# Substitutions in a minibinder against SoxZ

The starting design was an 89-residue minibinder that could not be placed with confidence on its target, the thiosulfate oxidation carrier complex protein SoxZ from Pseudomonadota.

Target sequence (possibly a single domain): MFNTRILVPETAKAGESVEIRVMIMHPMDTGFTFTTQGERIPVDIITDFTCTYLDEEVVHIRLAPGLSANPLFSFRLRAERTGTVAFRWVDQHGAVTTDDATLTVT

Starting binder sequence: NKYFEFDYSKYYDREEFIDENGNTIIRVIPKDPSLYIDGDLPVLVSIESDGYWLKALFFGDKEFKEPFIIEIKLENGSIYTIIIVPKYQ

Backbone model:
């Protein structure tokens, strides 16, 4: 399990586009690096990121091998009504990291 | 985080075109690798379509030999393929 950092506004007015920022603390090992003793460092990457709002997927990002550590995303979300903004990262083995926040809409 | 407000145009060129299937292709073509941040290529992908908006910051290893391909799907069904092209050393 990896640490995440998310920035979701606490409140928004209906119809307002709000900025969401997310990052996962993840090394993104490509499988083509080795220790000083010659042992191969295994592949360990996040392959998918999704954001859902009101149980609907609003963003899906598929990540390629070879990206540097700690991928950082920012996107806008149109506030419709109070609900959960949920985030999901999936690694190449199907292991899941999640985080969420509540967006309160007035 | 000031990374999303920084001007990345000195690190790469961007070409955008529509492929034969109607998908938007964004090619990111690195410039001088000596300018990279801590040895990595910073790429800010900025997409706006029909009221949808996304910015994603990626760092590409300067030693990569094959294109990095990132596929982004927005809620309206739009698909963007970002191709980060290796630069010959």
């Amino acid at each position: 399990m990896f640490n995440t950092r998310i920035l979701v506004p606490e409140t928004a007015k209906a119809g307002e586009s709000v900025e969401i920022r997310v990052m996962i603390m993840h090394p993104m090992d490509t499988g083509f690096t080795f220790t000083t003793q010659g042992e191969r460092i295994p592949v360990d990457i996040i392959t998918d990121f999704t954001c859902t709002y009101l149980d609907e997927e609003v963003v899906h990002i598929r990540l390629a091998p070879g990206l540097s550590a700690n991928p950082l995303f920012s996107f806008r979300l149109r506030a419709e009504r109070t609900g959960t903004v949920a985030f999901r990262w999936v690694d190449q083995h199907g292991a899941v990291t999640t985080d969420d926040a509540t967006l309160t809409v007035t | 985080n000031k990374y999303f407000e920084f001007d990345y145009s000195k690190y790469y060129d961007r070409e955008e075109f529509i492929d034969e299937n109607g998908n938007t292709i964004i090619r990111v073509i690195p410039k001088d690798p000596s300018l990279y941040i801590d040895g990595d290529l910073p790429v800010l992908v900025s997409i706006e379509s029909d009221g949808y908006w996304l910015k994603a910051l990626f760092f590409g290893d300067k030693e990569f030999k094959e294109p990095f391909i990132i596929e982004i799907k927005l809620e309206n069904g739009s698909i963007y393929t970002i191709i980060i092209v290796p630069k010959y050393q």

All structures and outcomes were computed rather than measured, with changes in binding taken from how a structure prediction model scored each interface. Each mutant was made from, and compared with, the best design up to that point, called the baseline. Substitutions always refer to the binder.

## 1. K55→E

K55→E, in strand 4, was predicted to bind more weakly than the starting design, which remained the baseline. Neither could be placed reliably on the target, so no contact explained the cost of this charge reversal.

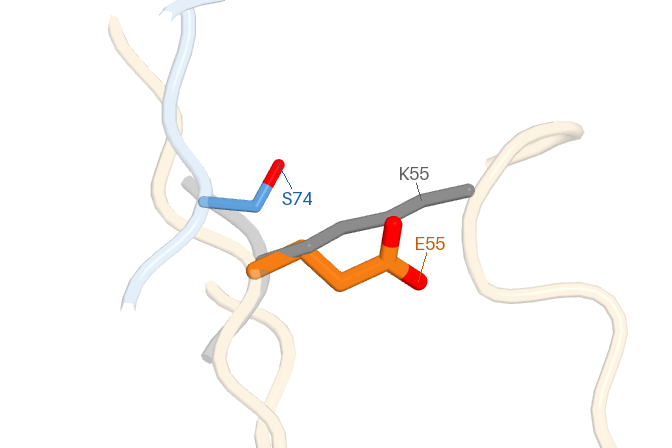
K55→E near target S74, with the old side chain in gray, the new one in orange and the target in blue. Dashes in these pictures mark polar contacts in a single prediction; the text goes by what most predictions agree on, which may be fewer bonds.

## 2. W53→E/E63→D

Predicted binding was stronger with W53→E/E63→D, and this mutant became the baseline. The binder now took up a defined position. Its E53, in strand 4, lay against target R76 and formed both a backbone hydrogen bond and a salt bridge with it, while its loop residue D63 made no lasting contact. Charge pairing was the likelier source of the gain, although neither substitution was tested alone.

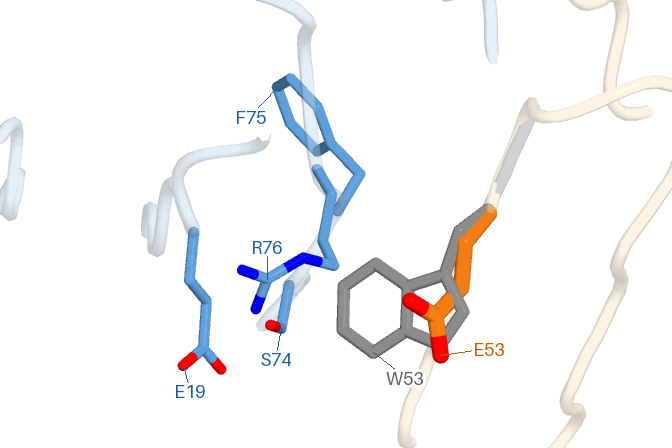
W53→E with target E19, S74, F75 and R76.

## 3. I70→L

I70→L, in strand 5, left predicted binding about the same and was not kept. The isoleucine had grazed target I61, R62 and L63, whereas the leucine rested against L63. Elsewhere, binder F4 met target F73, and binder D40 lost its hydrogen bond to target S68.

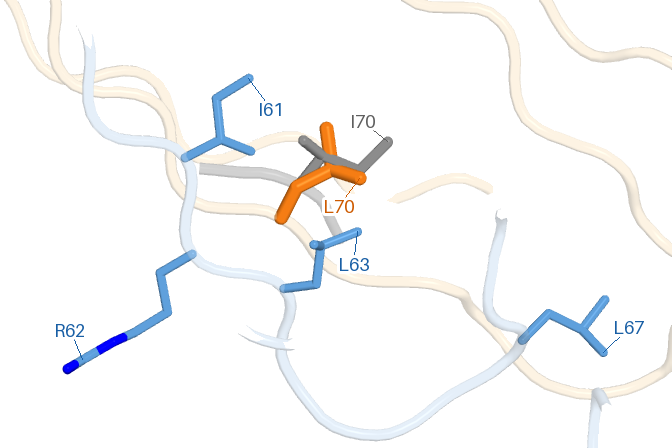
I70→L with target I61, R62, L63 and L67.

## 4. E53→D/L54→R

The strand 4 mutant E53→D/L54→R was far inferior by the score, and its placement became uncertain. In the baseline, binder E53 paired with target R76, and binder L54 lay against target I61 and F75. The shorter aspartate may have reached R76 poorly, or the arginine may have brought a charge into a hydrophobic patch.

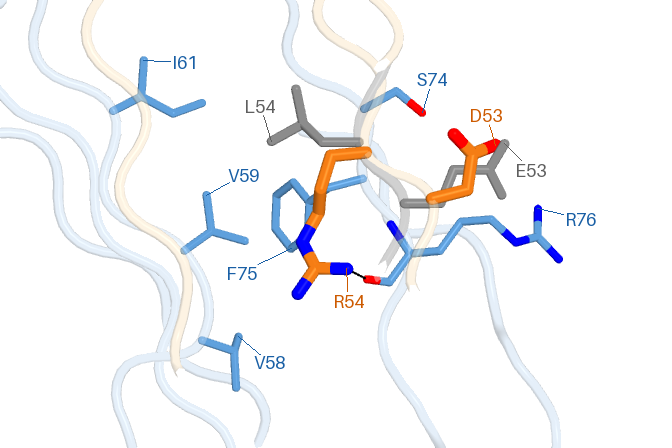
E53→D/L54→R with target V58, V59, I61, S74, F75 and R76.

## 5. G51→Y/E53→I

With G51→Y/E53→I, predicted binding was weaker, and no reliable binding mode remained. Binder G51, in a loop, had made no stable contact. Isoleucine at position 53 could not keep the salt bridge to target R76, a plausible cause, although replacing the glycine may also have strained the loop.

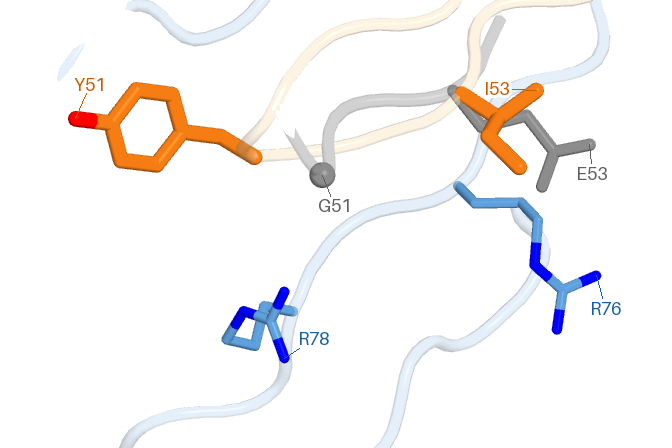
G51→Y/E53→I with target R76 and R78.

## 6. E71→Q/K73→E

E71→Q/K73→E, in strand 5, was inferior by the score. The two positions kept their backbone hydrogen bonds to target R62 and H60, respectively, and the glutamine added a hydrogen bond to R62. With the strand pairing intact, the loss may have reflected the altered charge at either site.

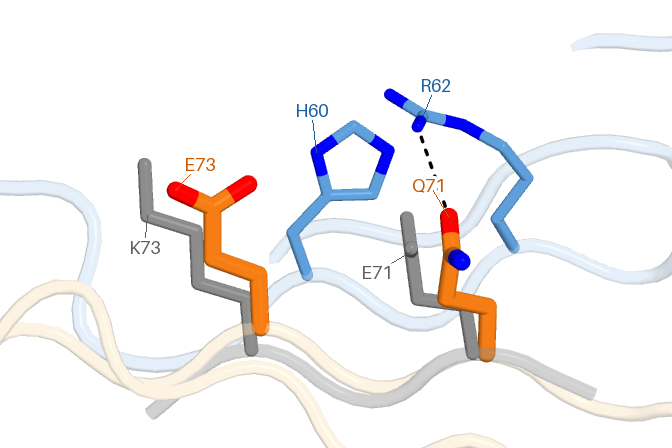
E71→Q/K73→E with target H60 and R62.

## 7. D61→N/D63→S

D61→N/D63→S was predicted to bind about as tightly as the baseline and was set aside. Binder D61, in strand 4, had only brushed target G66 and S68. The asparagine sat against G66 and made a backbone hydrogen bond with it, to no evident benefit, while binder position 63 still had no persistent partner.

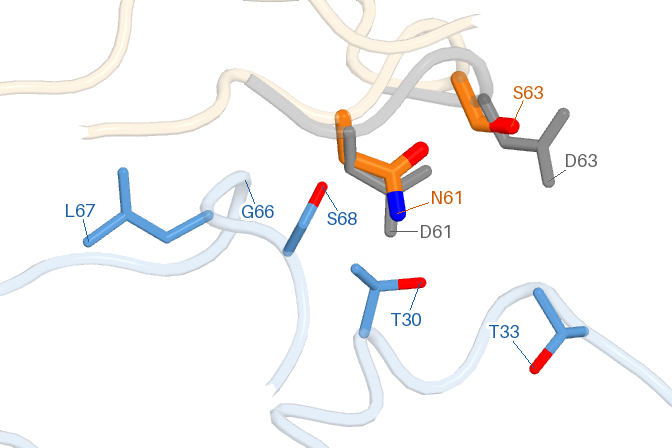
D61→N/D63→S with target T30, T33, G66, L67 and S68.

## 8. I47→L/L54→I

By the score, I47→L/L54→I was comparable to the baseline, which was retained. Binder position 47, in strand 3, had no stable contact before or after. The isoleucine at position 54 met target I61 and F75 as the leucine had, suggesting that either aliphatic residue suited this patch. Binder F4 also gained contact with target R21.

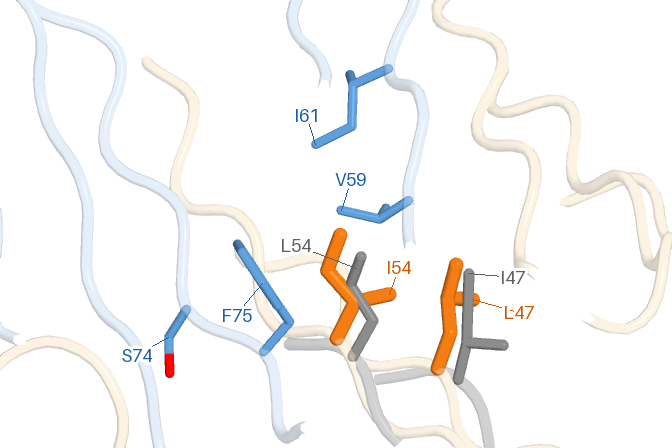
I47→L/L54→I with target V59, I61, S74 and F75.

## 9. D61→W/I70→L

D61→W/I70→L was predicted to bind more weakly. The tryptophan exchanged light contact with target G66 and S68 for packing against target T30, and the leucine lay on target L63 and L67. As in mutant 3, binder F4 met target F73, and the bond from binder D40 to target S68 was lost. Because I70→L alone had been neutral, the bulky tryptophan was the probable cause.

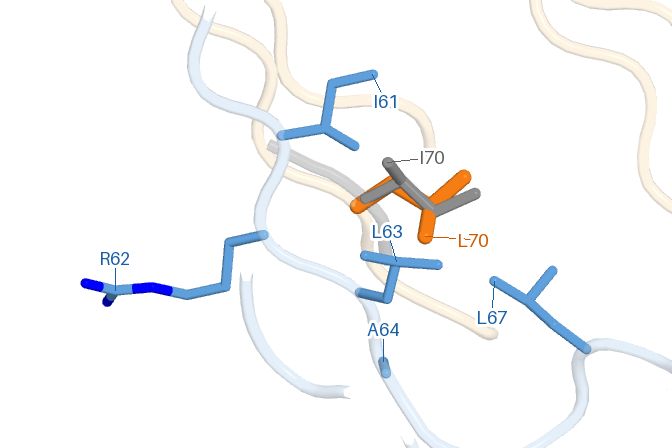
I70→L with target I61, R62, L63, A64 and L67.

## 10. F68→I

F68→I, in strand 5, was predicted to bind more tightly and was carried forward. Both side chains lay against target G66 and L67, and binder F4 gained contact with target R21. That contact had also appeared in the neutral mutant 8, so it offered little explanation. The smaller, β-branched isoleucine may have fitted the target loop better or steadied its own strand.

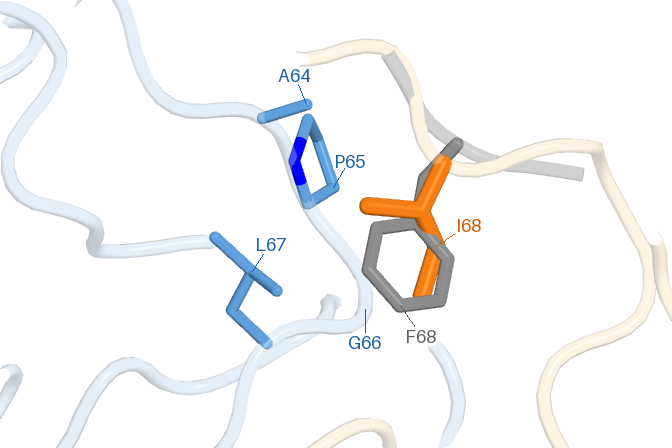
F68→I with target A64, P65, G66 and L67.

## 11. L74→V

Predicted binding was essentially unchanged by L74→V, which was not adopted. Both residues at this strand 5 position only skimmed target V58, so shortening the side chain apparently gave up little.

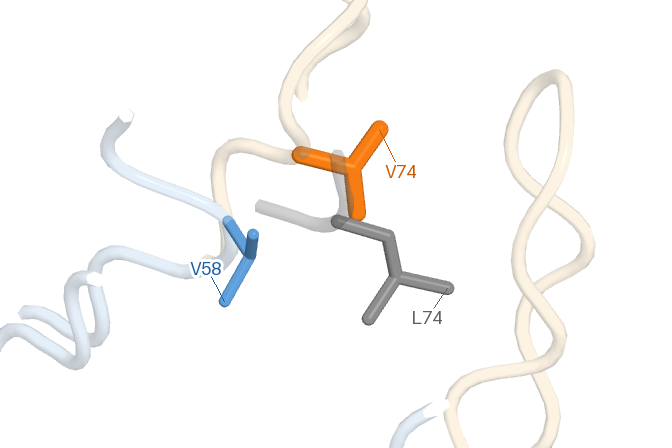
L74→V with target V58.

## 12. K55→L

K55→L made predicted binding much weaker. The backbone hydrogen bond to target S74 survived, but binder N1 and F4 lost contact with target R21, and F4 also left target L72. The lysine may have helped to hold the binder's N-terminal segment in place. A preference for lysine here would also agree with mutant 1.

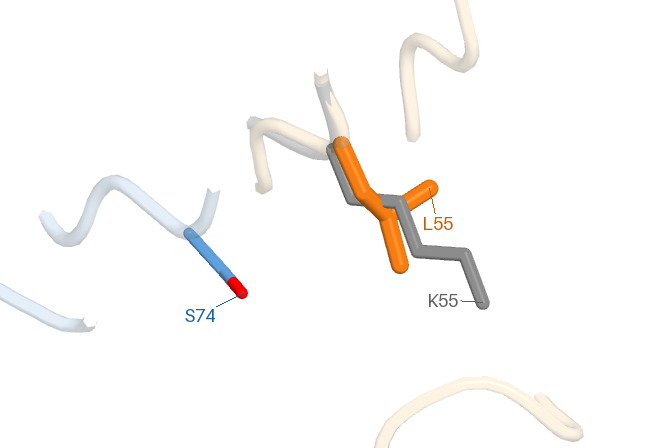
K55→L with target S74.

## 13. E71→R

E71→R was far inferior by the score, and the binder could no longer be positioned reliably. The glutamate had shared a backbone hydrogen bond with target R62, so an arginine there would have set like charges side by side. Together with mutant 6, this suggested that the site favored an acidic residue.

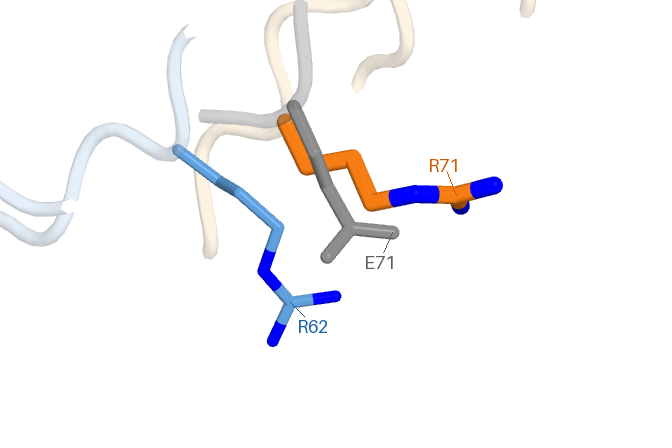
E71→R near target R62, with the mutant laid onto the baseline's pose.

## 14. I70→W

The I70→W mutant was predicted to bind much more weakly. In this baseline the isoleucine rested on target L67, and the tryptophan reached target L63 as well. Binder L54 and D61 also gained contact with target I61 and T30, respectively. These added contacts did not explain the loss, but since leucine had been tolerated, the large ring may have distorted the fit.

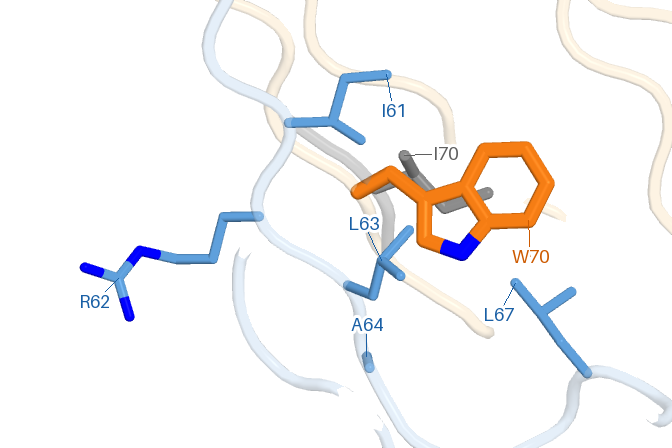
I70→W with target I61, R62, L63, A64 and L67.

## 15. E75→G

The loop substitution E75→G was superior by the score and entered the baseline. The glutamate had leaned on target V58, close to the negative charge of target E56. Glycine gave up that packing but kept the backbone hydrogen bond to V58, so relief of charge repulsion probably outweighed the lost contact.

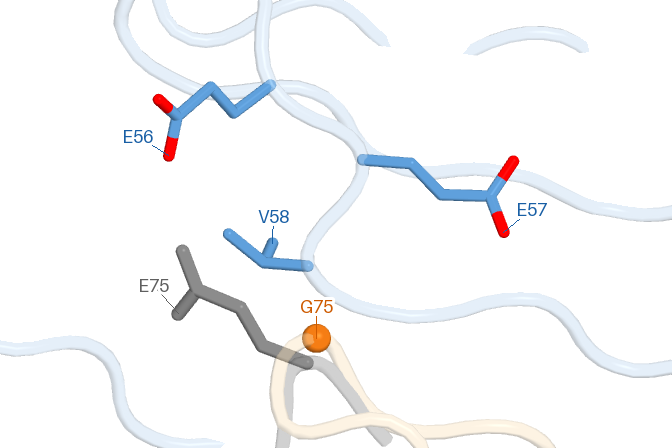
E75→G with target E56, E57 and V58.

## 16. G60→V

G60→V, in strand 4, made no appreciable difference to predicted binding and was not kept. The valine added target L67 to the glycine's glancing contacts with target G66 and S68. Binder L54 gained contact with target I61, while binder D40 lost its hydrogen bond to target S68.

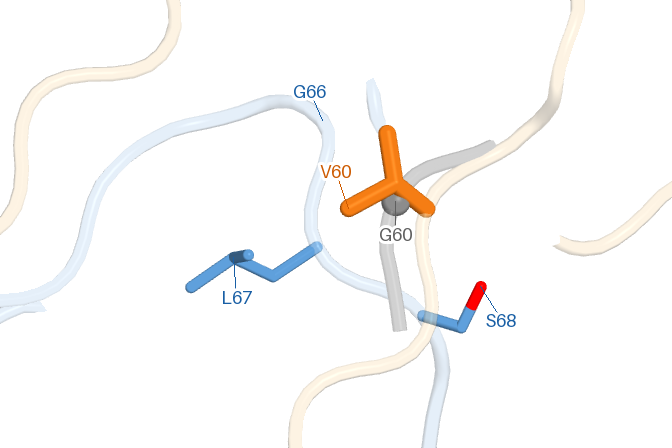
G60→V with target G66, L67 and S68.

## 17. G75→D

Predicted binding was weaker with G75→D. The aspartate kept the backbone hydrogen bond to target V58 and restored packing against it. It also returned a negative charge to an acidic stretch of the target, although no close approach of like charges was seen this time. Either longer-range repulsion or a need for glycine's flexibility would fit the results at this position.

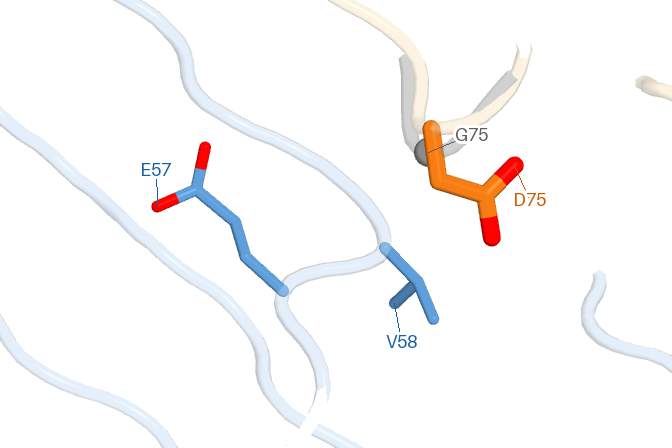
G75→D with target E57 and V58.

## 18. K55→H/I70→K

K55→H/I70→K was predicted to bind far more weakly, and no dependable arrangement of the complex emerged. Binder K55 had paired through its backbone with target S74, and binder I70 had covered target L67. Replacing that lysine had been costly before, and a charge beside L67 was probably unfavorable too, but the two effects could not be separated.

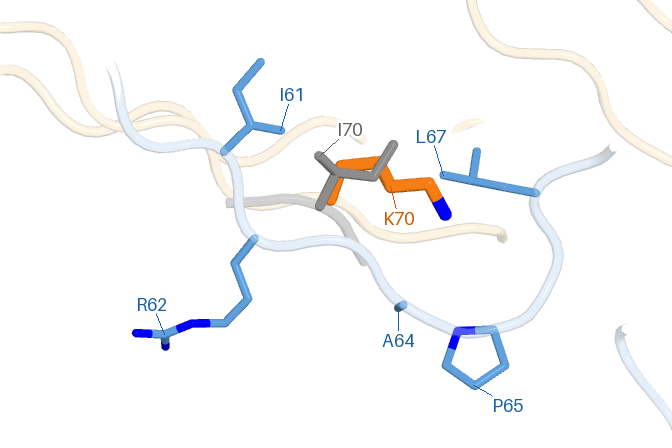
I70→K with target I61, R62, A64, P65 and L67.

## 19. F58→W/L74→F

F58→W/L74→F was inferior by the score. The tryptophan, in strand 4, kept the contacts with target L67 and F73, while the new phenylalanine traded a light touch on target V58 for packing against target V59. Binder F4, D40 and L54 lost their contacts with target F73, S68 and V59, respectively. Either larger side chain may have displaced its neighbors.

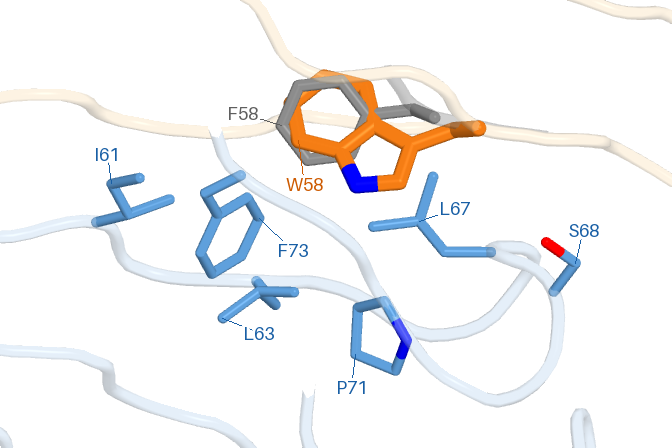
F58→W with target I61, L63, L67, S68, P71 and F73.

## The best design and what SoxZ favors

The best design was mutant 15, which carried W53→E/E63→D/F68→I/E75→G. It was predicted to bind far more tightly than the starting design, and its interface was modelled with confidence.

Final binder sequence: NKYFEFDYSKYYDREEFIDENGNTIIRVIPKDPSLYIDGDLPVLVSIESDGYELKALFFGDKDFKEPIIIEIKLGNGSIYTIIIVPKYQ

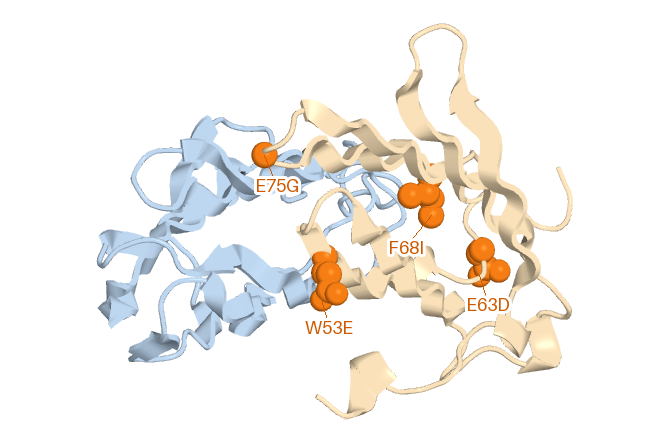
The final complex, with the target in pale blue, the binder in pale orange and the side chains that differ from the start as orange spheres.

The predictions favored a binder that paired its backbone with two stretches of SoxZ. In strand 4, binder E53, K55, L57, F59 and D61 bonded to target R76, S74, L72, S68 and G66, respectively. In strand 5 and the following loop, binder E71, K73 and G75 bonded to target R62, H60 and V58. The binder's N-terminal segment added packing against target R21, L72, F73 and S74.

Hydrophobic side chains of moderate size were favored over target V59, I61, L67, F73 and F75, a surface covered by binder L54, A56, F58, I68, I70 and I72. Leucine or isoleucine served at binder positions 54 and 70, and isoleucine was preferred to phenylalanine at 68. Around this core, the predictions favored glutamates at 53 and 71 opposite the target's arginines, lysine at 55 and glycine at 75.

They disfavored arginine at binder position 71, acidic residues at 75, replacement of K55 and tryptophan at 70. Less certainly, because the evidence came from double mutants, they also disfavored positive charges at 54 and 70 and larger aromatic residues at 58, 61 and 74. Matching charge and size appeared to matter more for predicted binding than adding contacts.